The starting design was a 66-residue helical minibinder that laid its third and fourth helices against a helical face of the addiction module toxin RelE from Coriobacteriaceae. The structures and binding effects described here may be plausible, but all were computed and none was measured.

Target sequence: MAYKLEILESARRDEEDIVRYLARDAGSPAAALKFMDELDARAHSIQLSPFSRPLCLDASLAEAGYRSFAIMSYVVLYLVKEDTVYIARIFHQRQDYAGYVYVDESN

Starting binder: NEEENEDNFTEEEKEEIIALMKKLLEKVVKSKEDQELADRMFKKMVKKYGATKAVKLMMQVLLPKL

Computed backbone of the complex, before any changes:
């Protein structure tokens, strides 16, 4: 049985910003199209098998329950709660995105 | 009919918007290859985001070329 898929507003804004950047600023409609297609395909795959990806390597993200997958140079963070997959954020892989989500000082 | 929401475009209206954007691309974008890529991108944006947001995003892409 497939889970529900929800795209949080934060992730929707991240997606739109990335599509705009690729198409306008990078001048590549092809890259923007590829990003949108791959995001759709991978999100549907996760919806069918939400636990197929391990928890994030970053300790604070893992403790919060985040899992991730990559699309091109971007990392998509998602969370599974009850019967729903929540697509939460999309960051560039070179960002220190764990710092934008939480700073864990309890080691 | 409950599916007739006046704030959203019908499927027929979306197809008309796509056809109009294709004509605009043929006039504004010089390369046939780029015209085809932009057309495919716009169709995808309409499907994912709806026609209103798709047009807004596409105009932001096209504006620097004008």

Along binder helix 3, L37, R40, M41 and M45 covered a nonpolar patch formed by target A23, P29, A30, L33 and M36. Binder K44, K48 and Y49 met the target's acidic E15, D37 and D40. From helix 4, K53 paired with target E16, while Q60, V61 and P64 lay against target R20, A23 and R24, respectively. Each candidate made one substitution in the parent sequence, meaning the best design so far, and was compared with it.

## Candidate 1: L37R

L37R was strongly disfavored by the calculation. The leucine, on helix 3, had rested against target A30, and with arginine the binder could not be placed reliably. A charged side chain probably suited this nonpolar end of the site poorly.

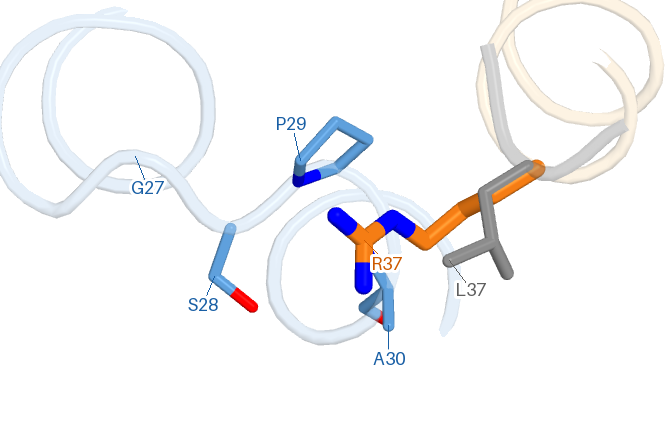
L37R laid onto the parent's pose near target P29 and A30, with the old side chain gray, the new one orange and target residues blue. Each close-up shows one of several predicted models, with close polar atoms joined by dashes; the description keeps to bonds found in a majority of the models.

## Candidate 2: Y49R

The calculation strongly favored Y49R. On helix 3, tyrosine had hydrogen-bonded to target E15 and touched M36. Arginine instead formed salt bridges with target E9 and E16, lying against R12 despite their like charges. Binder M41 and M45 also gained contact with target V19, and binder L57 with target R20. The new charge pairs plausibly outweighed the repulsion, and Y49R entered the parent sequence.

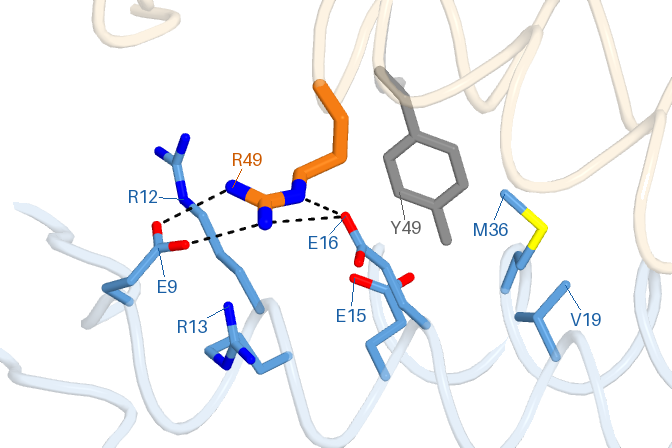
Y49R among target E9, R12, E15, E16 and M36.

## Candidate 3: R49K

R49K was heavily disfavored, although it preserved the charge. Lysine paired with target E15 in place of E9 and E16, and binder M41 and M45 lost target V19. A new salt bridge from binder K53 to target E16 did not compensate. Arginine's longer reach and broad guanidinium group may have spanned the acids in a way that lysine's single amine could not.

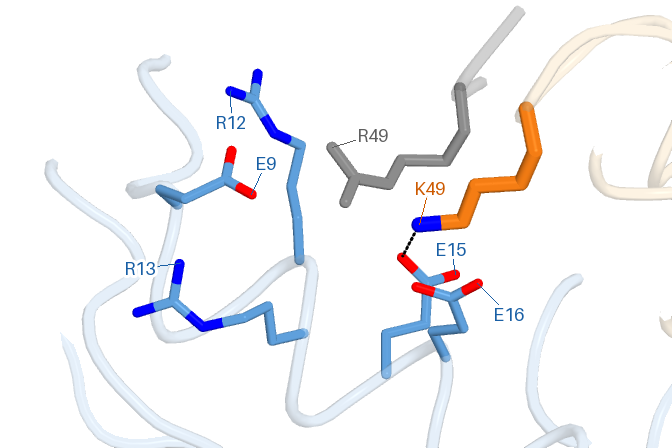
R49K with target E9, R12, E15 and E16.

## Candidate 4: K44N

With K44N, the design was disfavored by a wide margin. This helix 3 lysine had lain across target M36 and formed salt bridges with D37 and D40. The variant had no dependable binding geometry, so its contacts were unknown, but a short, neutral asparagine could not have supplied those charge pairs.

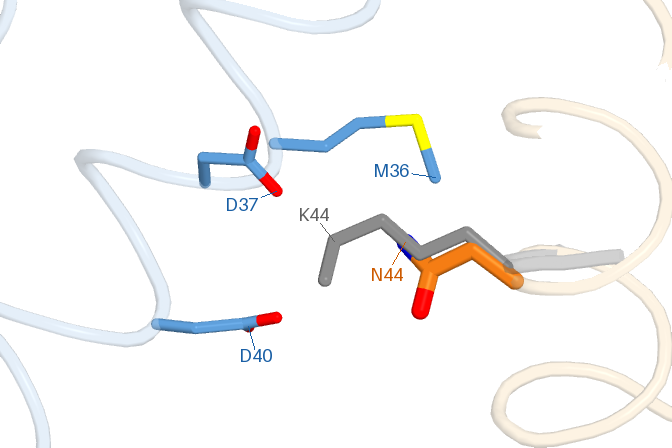
K44N laid onto the parent's pose beside target M36, D37 and D40.

## Candidate 5: M41W

The calculation sharply disfavored M41W. Methionine had reached from the middle of helix 3 to target V19 and A23, whereas tryptophan left the binder's placement uncertain. Both side chains are hydrophobic, so the likelier problem was fitting a large, rigid ring between closely packed helices.

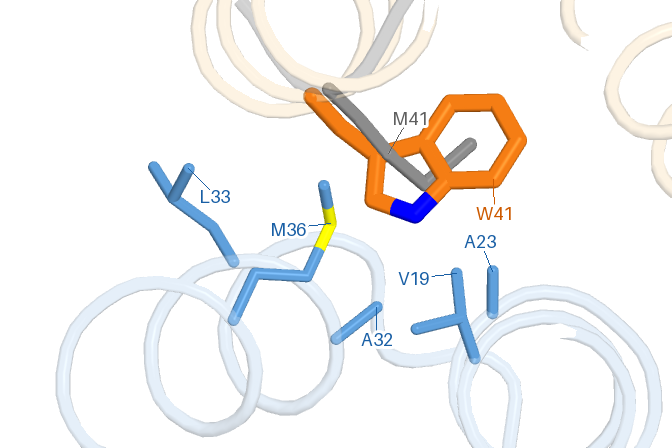
M41W amid target V19, A23, A32, L33 and M36.

## Candidate 6: A38L

A38L was favored by the calculation. The alanine on helix 3 had only grazed target P29. Leucine settled against it, and binder D34 came into contact with the same proline. The larger side chain probably filled spare room beside the nonpolar ring, and A38L was carried forward alongside Y49R.

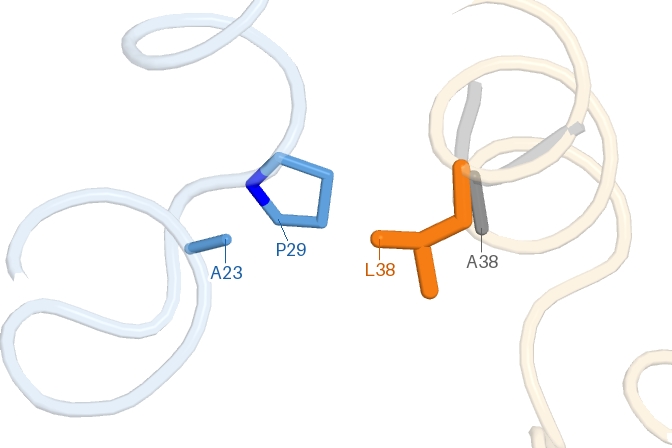
A38L near target A23 and P29.

## Candidate 7: K48G

K48G came out strongly disfavored. Lysine had linked helix 3 to target E15 and D40 through salt bridges, and no trustworthy arrangement of the complex emerged with glycine. Glycine both removes the charge and tends to destabilize helices, and this candidate could not separate the two effects.

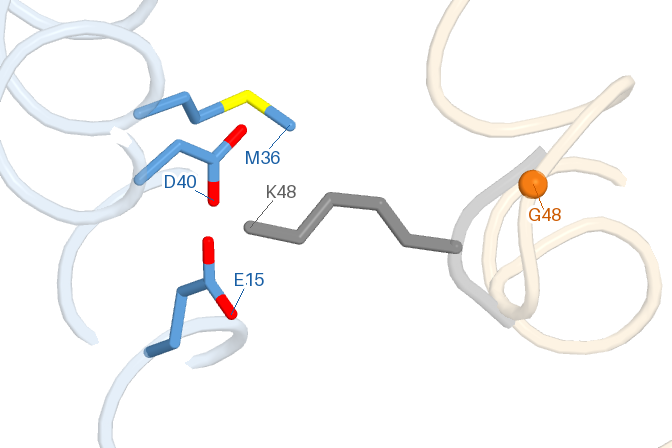
K48G laid onto the parent's pose by target E15, M36 and D40.

## Candidate 8: M41L

M41L was neither favored nor disfavored. Leucine kept methionine's contact with target V19 and exchanged A23 for A32 and L33. Elsewhere, binder L37 gained target L33, while binder K44 lost its salt bridge to target D40. The gains and losses apparently balanced, and the parent sequence kept methionine.

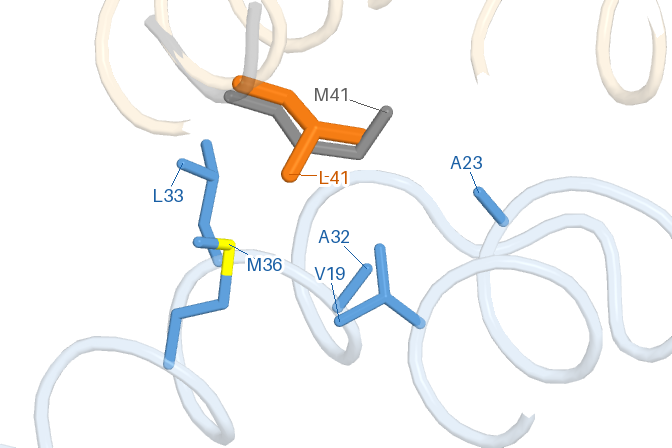
M41L with target V19, A23, A32 and L33.

## Candidate 9: L57Y

The calculation strongly disfavored L57Y. Leucine on helix 4 had leaned on target R20. Tyrosine touched target E16, V19 and R20 and hydrogen-bonded to the backbone of E16 and R20, but binder Q60 and V61 lost their packing against target R20 and A23, respectively. The ring may have pushed the rest of the helix out of position, a reminder to inspect the neighbors of any residue that gains contacts.

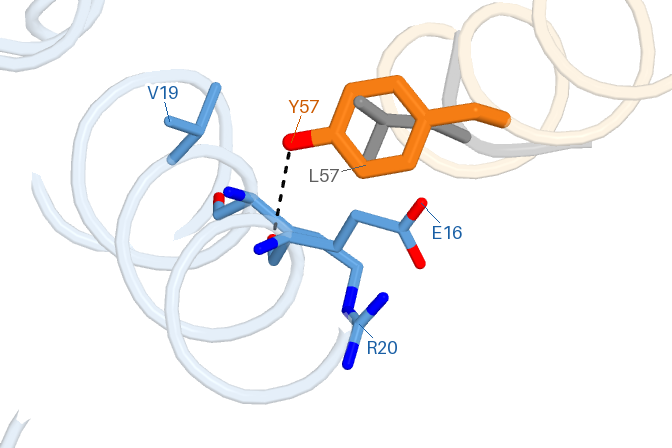
L57Y beside target E16, V19 and R20.

## Candidate 10: L37V

The calculation was indifferent to L37V. Leucine had covered target P29 and A30 in this parent, while valine covered P29 and L33, and binder K53 gained a salt bridge to target E9. Together with the arginine result, this suggested that nonpolar character mattered more here than exact size. Leucine was retained.

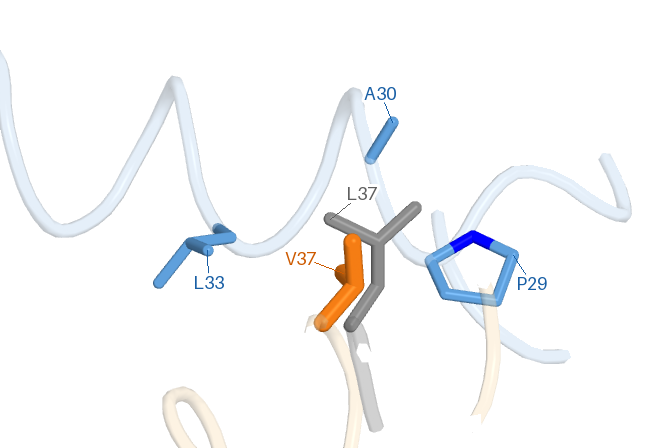
L37V near target P29, A30 and L33.

## Candidate 11: K44Y

K44Y was disfavored. Tyrosine stayed against target M36 and D37, but lysine's salt bridges with D37 and D40 gave way to hydrogen bonds with D40 and the M36 backbone. Contact with target L33 disappeared, as did the pairing of binder K48 with target E15. Packing and neutral hydrogen bonds seemed only a partial replacement for positive charge.

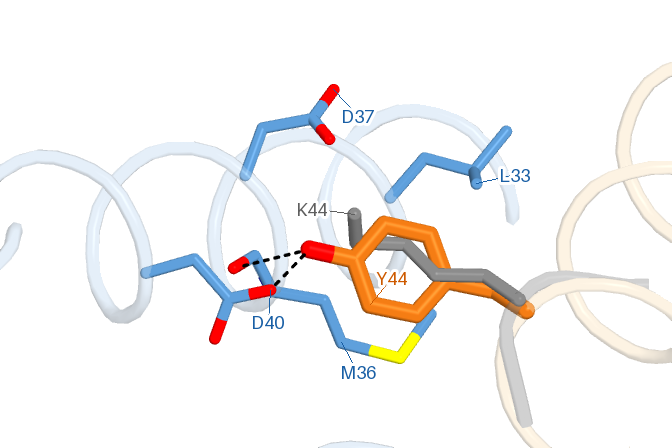
K44Y with target L33, M36, D37 and D40.

## Candidate 12: L57K

L57K proved heavily disfavored. Where leucine had rested on target R20, lysine would have brought one positive charge up to another, and the binder found no convincing position. Repulsion was a reasonable explanation, although the result with neutral tyrosine suggested that shape mattered here too.

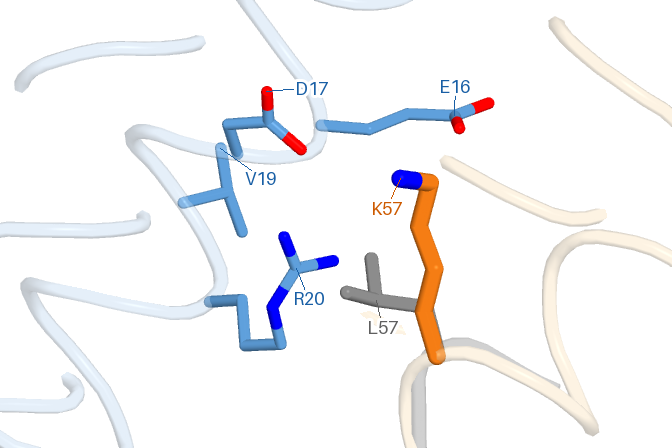
L57K laid onto the parent's pose near target E16, D17, V19 and R20.

## Candidate 13: M45R

The calculation disfavored M45R by a large margin. This helix 3 methionine had packed against target M36, and the arginine variant gave no reliable complex. Although target E15 and E16 lay nearby, the position probably faced a nonpolar surface, where burying a bulky charged group would be costly.

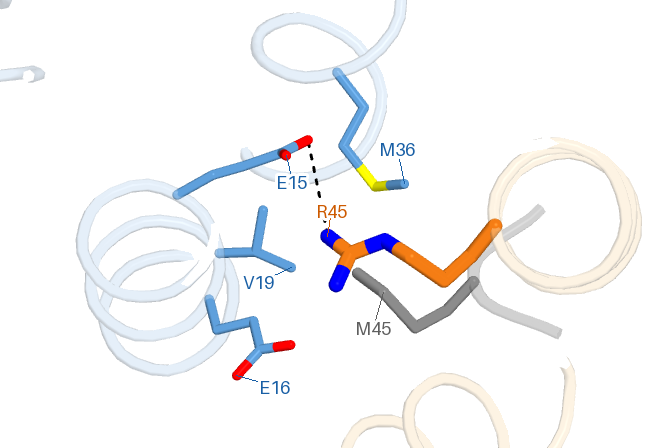
M45R among target E15, E16, V19 and M36.

## Candidate 14: Q60E

Q60E left the calculation's verdict essentially unchanged. On helix 4, glutamine's hydrogen bond to target R20 became a salt bridge with the packing preserved, and binder K53 paired with target E9. Charged groups give up favorable interactions with water when they pair, which may have cancelled the gain. Glutamine stayed in the parent sequence.

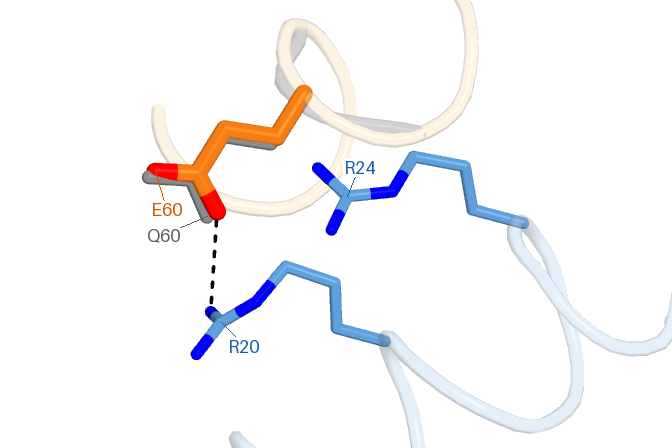
Q60E beside target R20 and R24.

## Candidate 15: M41I

The calculation favored M41I. Methionine had touched target V19 and A23, whereas isoleucine engaged P29, L33 and M36, another part of the nonpolar patch. Since leucine, its isomer, had made no difference, the benefit probably came from shape: isoleucine branches closer to the backbone. M41I joined Y49R and A38L in the parent sequence.

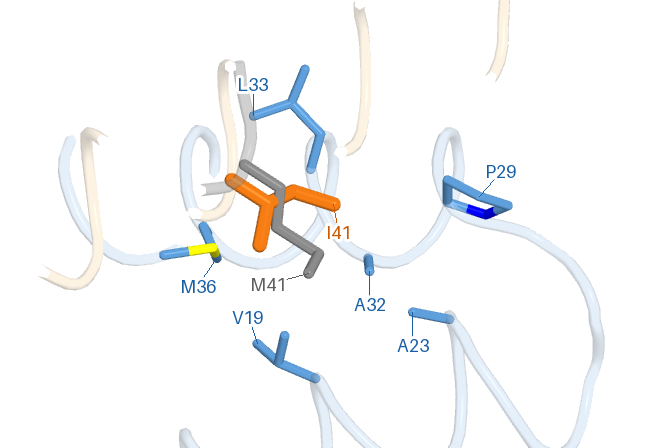
M41I amid target V19, A23, P29, L33 and M36.

## Candidate 16: Q60D

Q60D came out level with the parent sequence and was not kept. Glutamine had lain against target R20 and hydrogen-bonded to it, with a further backbone hydrogen bond to target R24. Aspartate made only a salt bridge to R20, and binder V61 lost touch with that arginine. As with glutamate, a complementary charge brought no net predicted benefit.

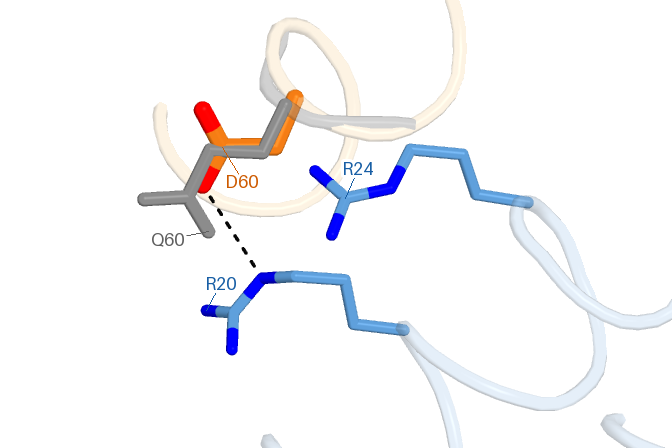
Q60D with target R20 and R24.

## Candidate 17: K44N

Made in the updated parent sequence, K44N was again strongly disfavored. Lysine had touched target L33 and M36 and paired with D37, while asparagine reached only M36. This supported the inference that both length and charge mattered, and it fitted the milder penalty for tyrosine, which had kept more of the packing.

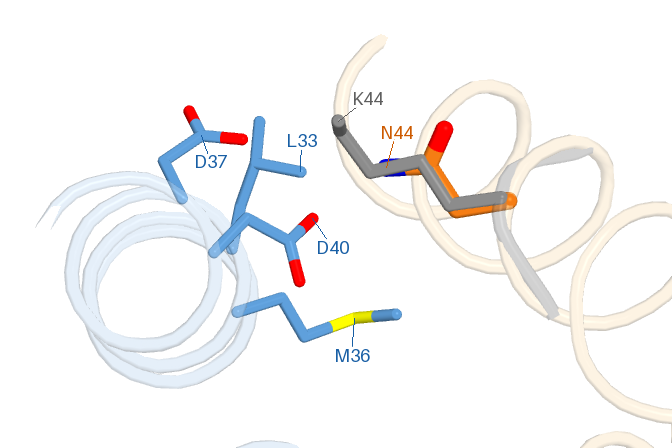
K44N near target L33, M36, D37 and D40.

## Candidate 18: M45V

The calculation showed no preference for or against M45V. Methionine had contacted target E16 and M36, and valine held on to M36 alone. A smaller nonpolar side chain therefore seemed sufficient where arginine had been rejected. The parent sequence kept methionine.

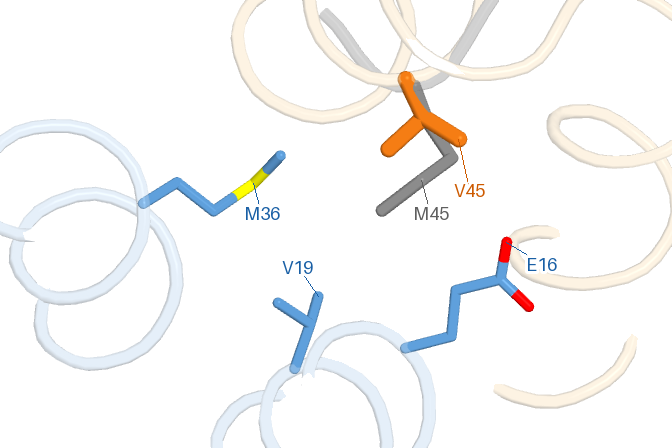
M45V beside target E16, V19 and M36.

## Candidate 19: L25I

L25I was neutral in the calculation and was not carried forward. The position lay on binder helix 2, where neither leucine nor isoleucine made lasting contact with the target. A conservative exchange away from the interface presumably left the binding surface undisturbed.

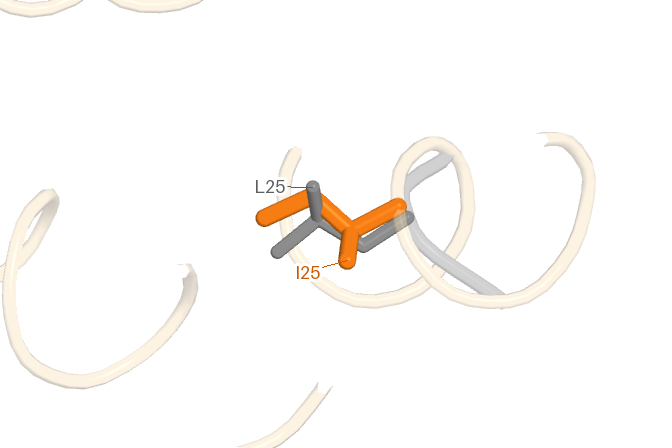
L25I, with no target residue close enough to be drawn.

## The resulting design

The best design combined A38L, M41I and Y49R, and the calculation strongly favored it over the start.

Final binder: NEEENEDNFTEEEKEEIIALMKKLLEKVVKSKEDQELLDRIFKKMVKKRGATKAVKLMMQVLLPKL

Its interface was predicted with confidence. Helix 3 covered the nonpolar patch and reached the neighboring acids, while helix 4 ran from target E9 past R20 to R24. On helix 1, binder E2 and E6 sat near the like charges of target E6 and E9, respectively, an arrangement that no candidate tested.

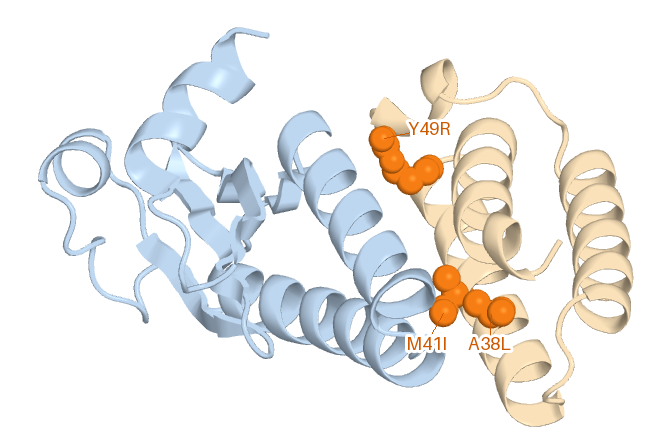
The final complex, with the target pale blue, the binder pale orange and the side chains from A38L, M41I and Y49R as orange spheres.

Against this face of RelE, the predictions favored medium-sized nonpolar side chains over target P29, A30, L33 and M36: leucine or valine at binder position 37, leucine at 38, isoleucine at 41, and methionine or valine at 45. Beside that patch, they favored long, positively charged side chains, with binder K44 meeting target D37, binder K48 meeting E15 and D40, and specifically arginine at 49 spanning E9 and E16. Against target R20, leucine was preferred at binder position 57, while position 60 accepted glutamine or either acid. The changes to avoid, by these predictions, were positive charge at 37, 45 or 57, a bulky aromatic ring at 41 or 57, loss of the lysine at 44 or 48, and lysine as a stand-in for arginine at 49.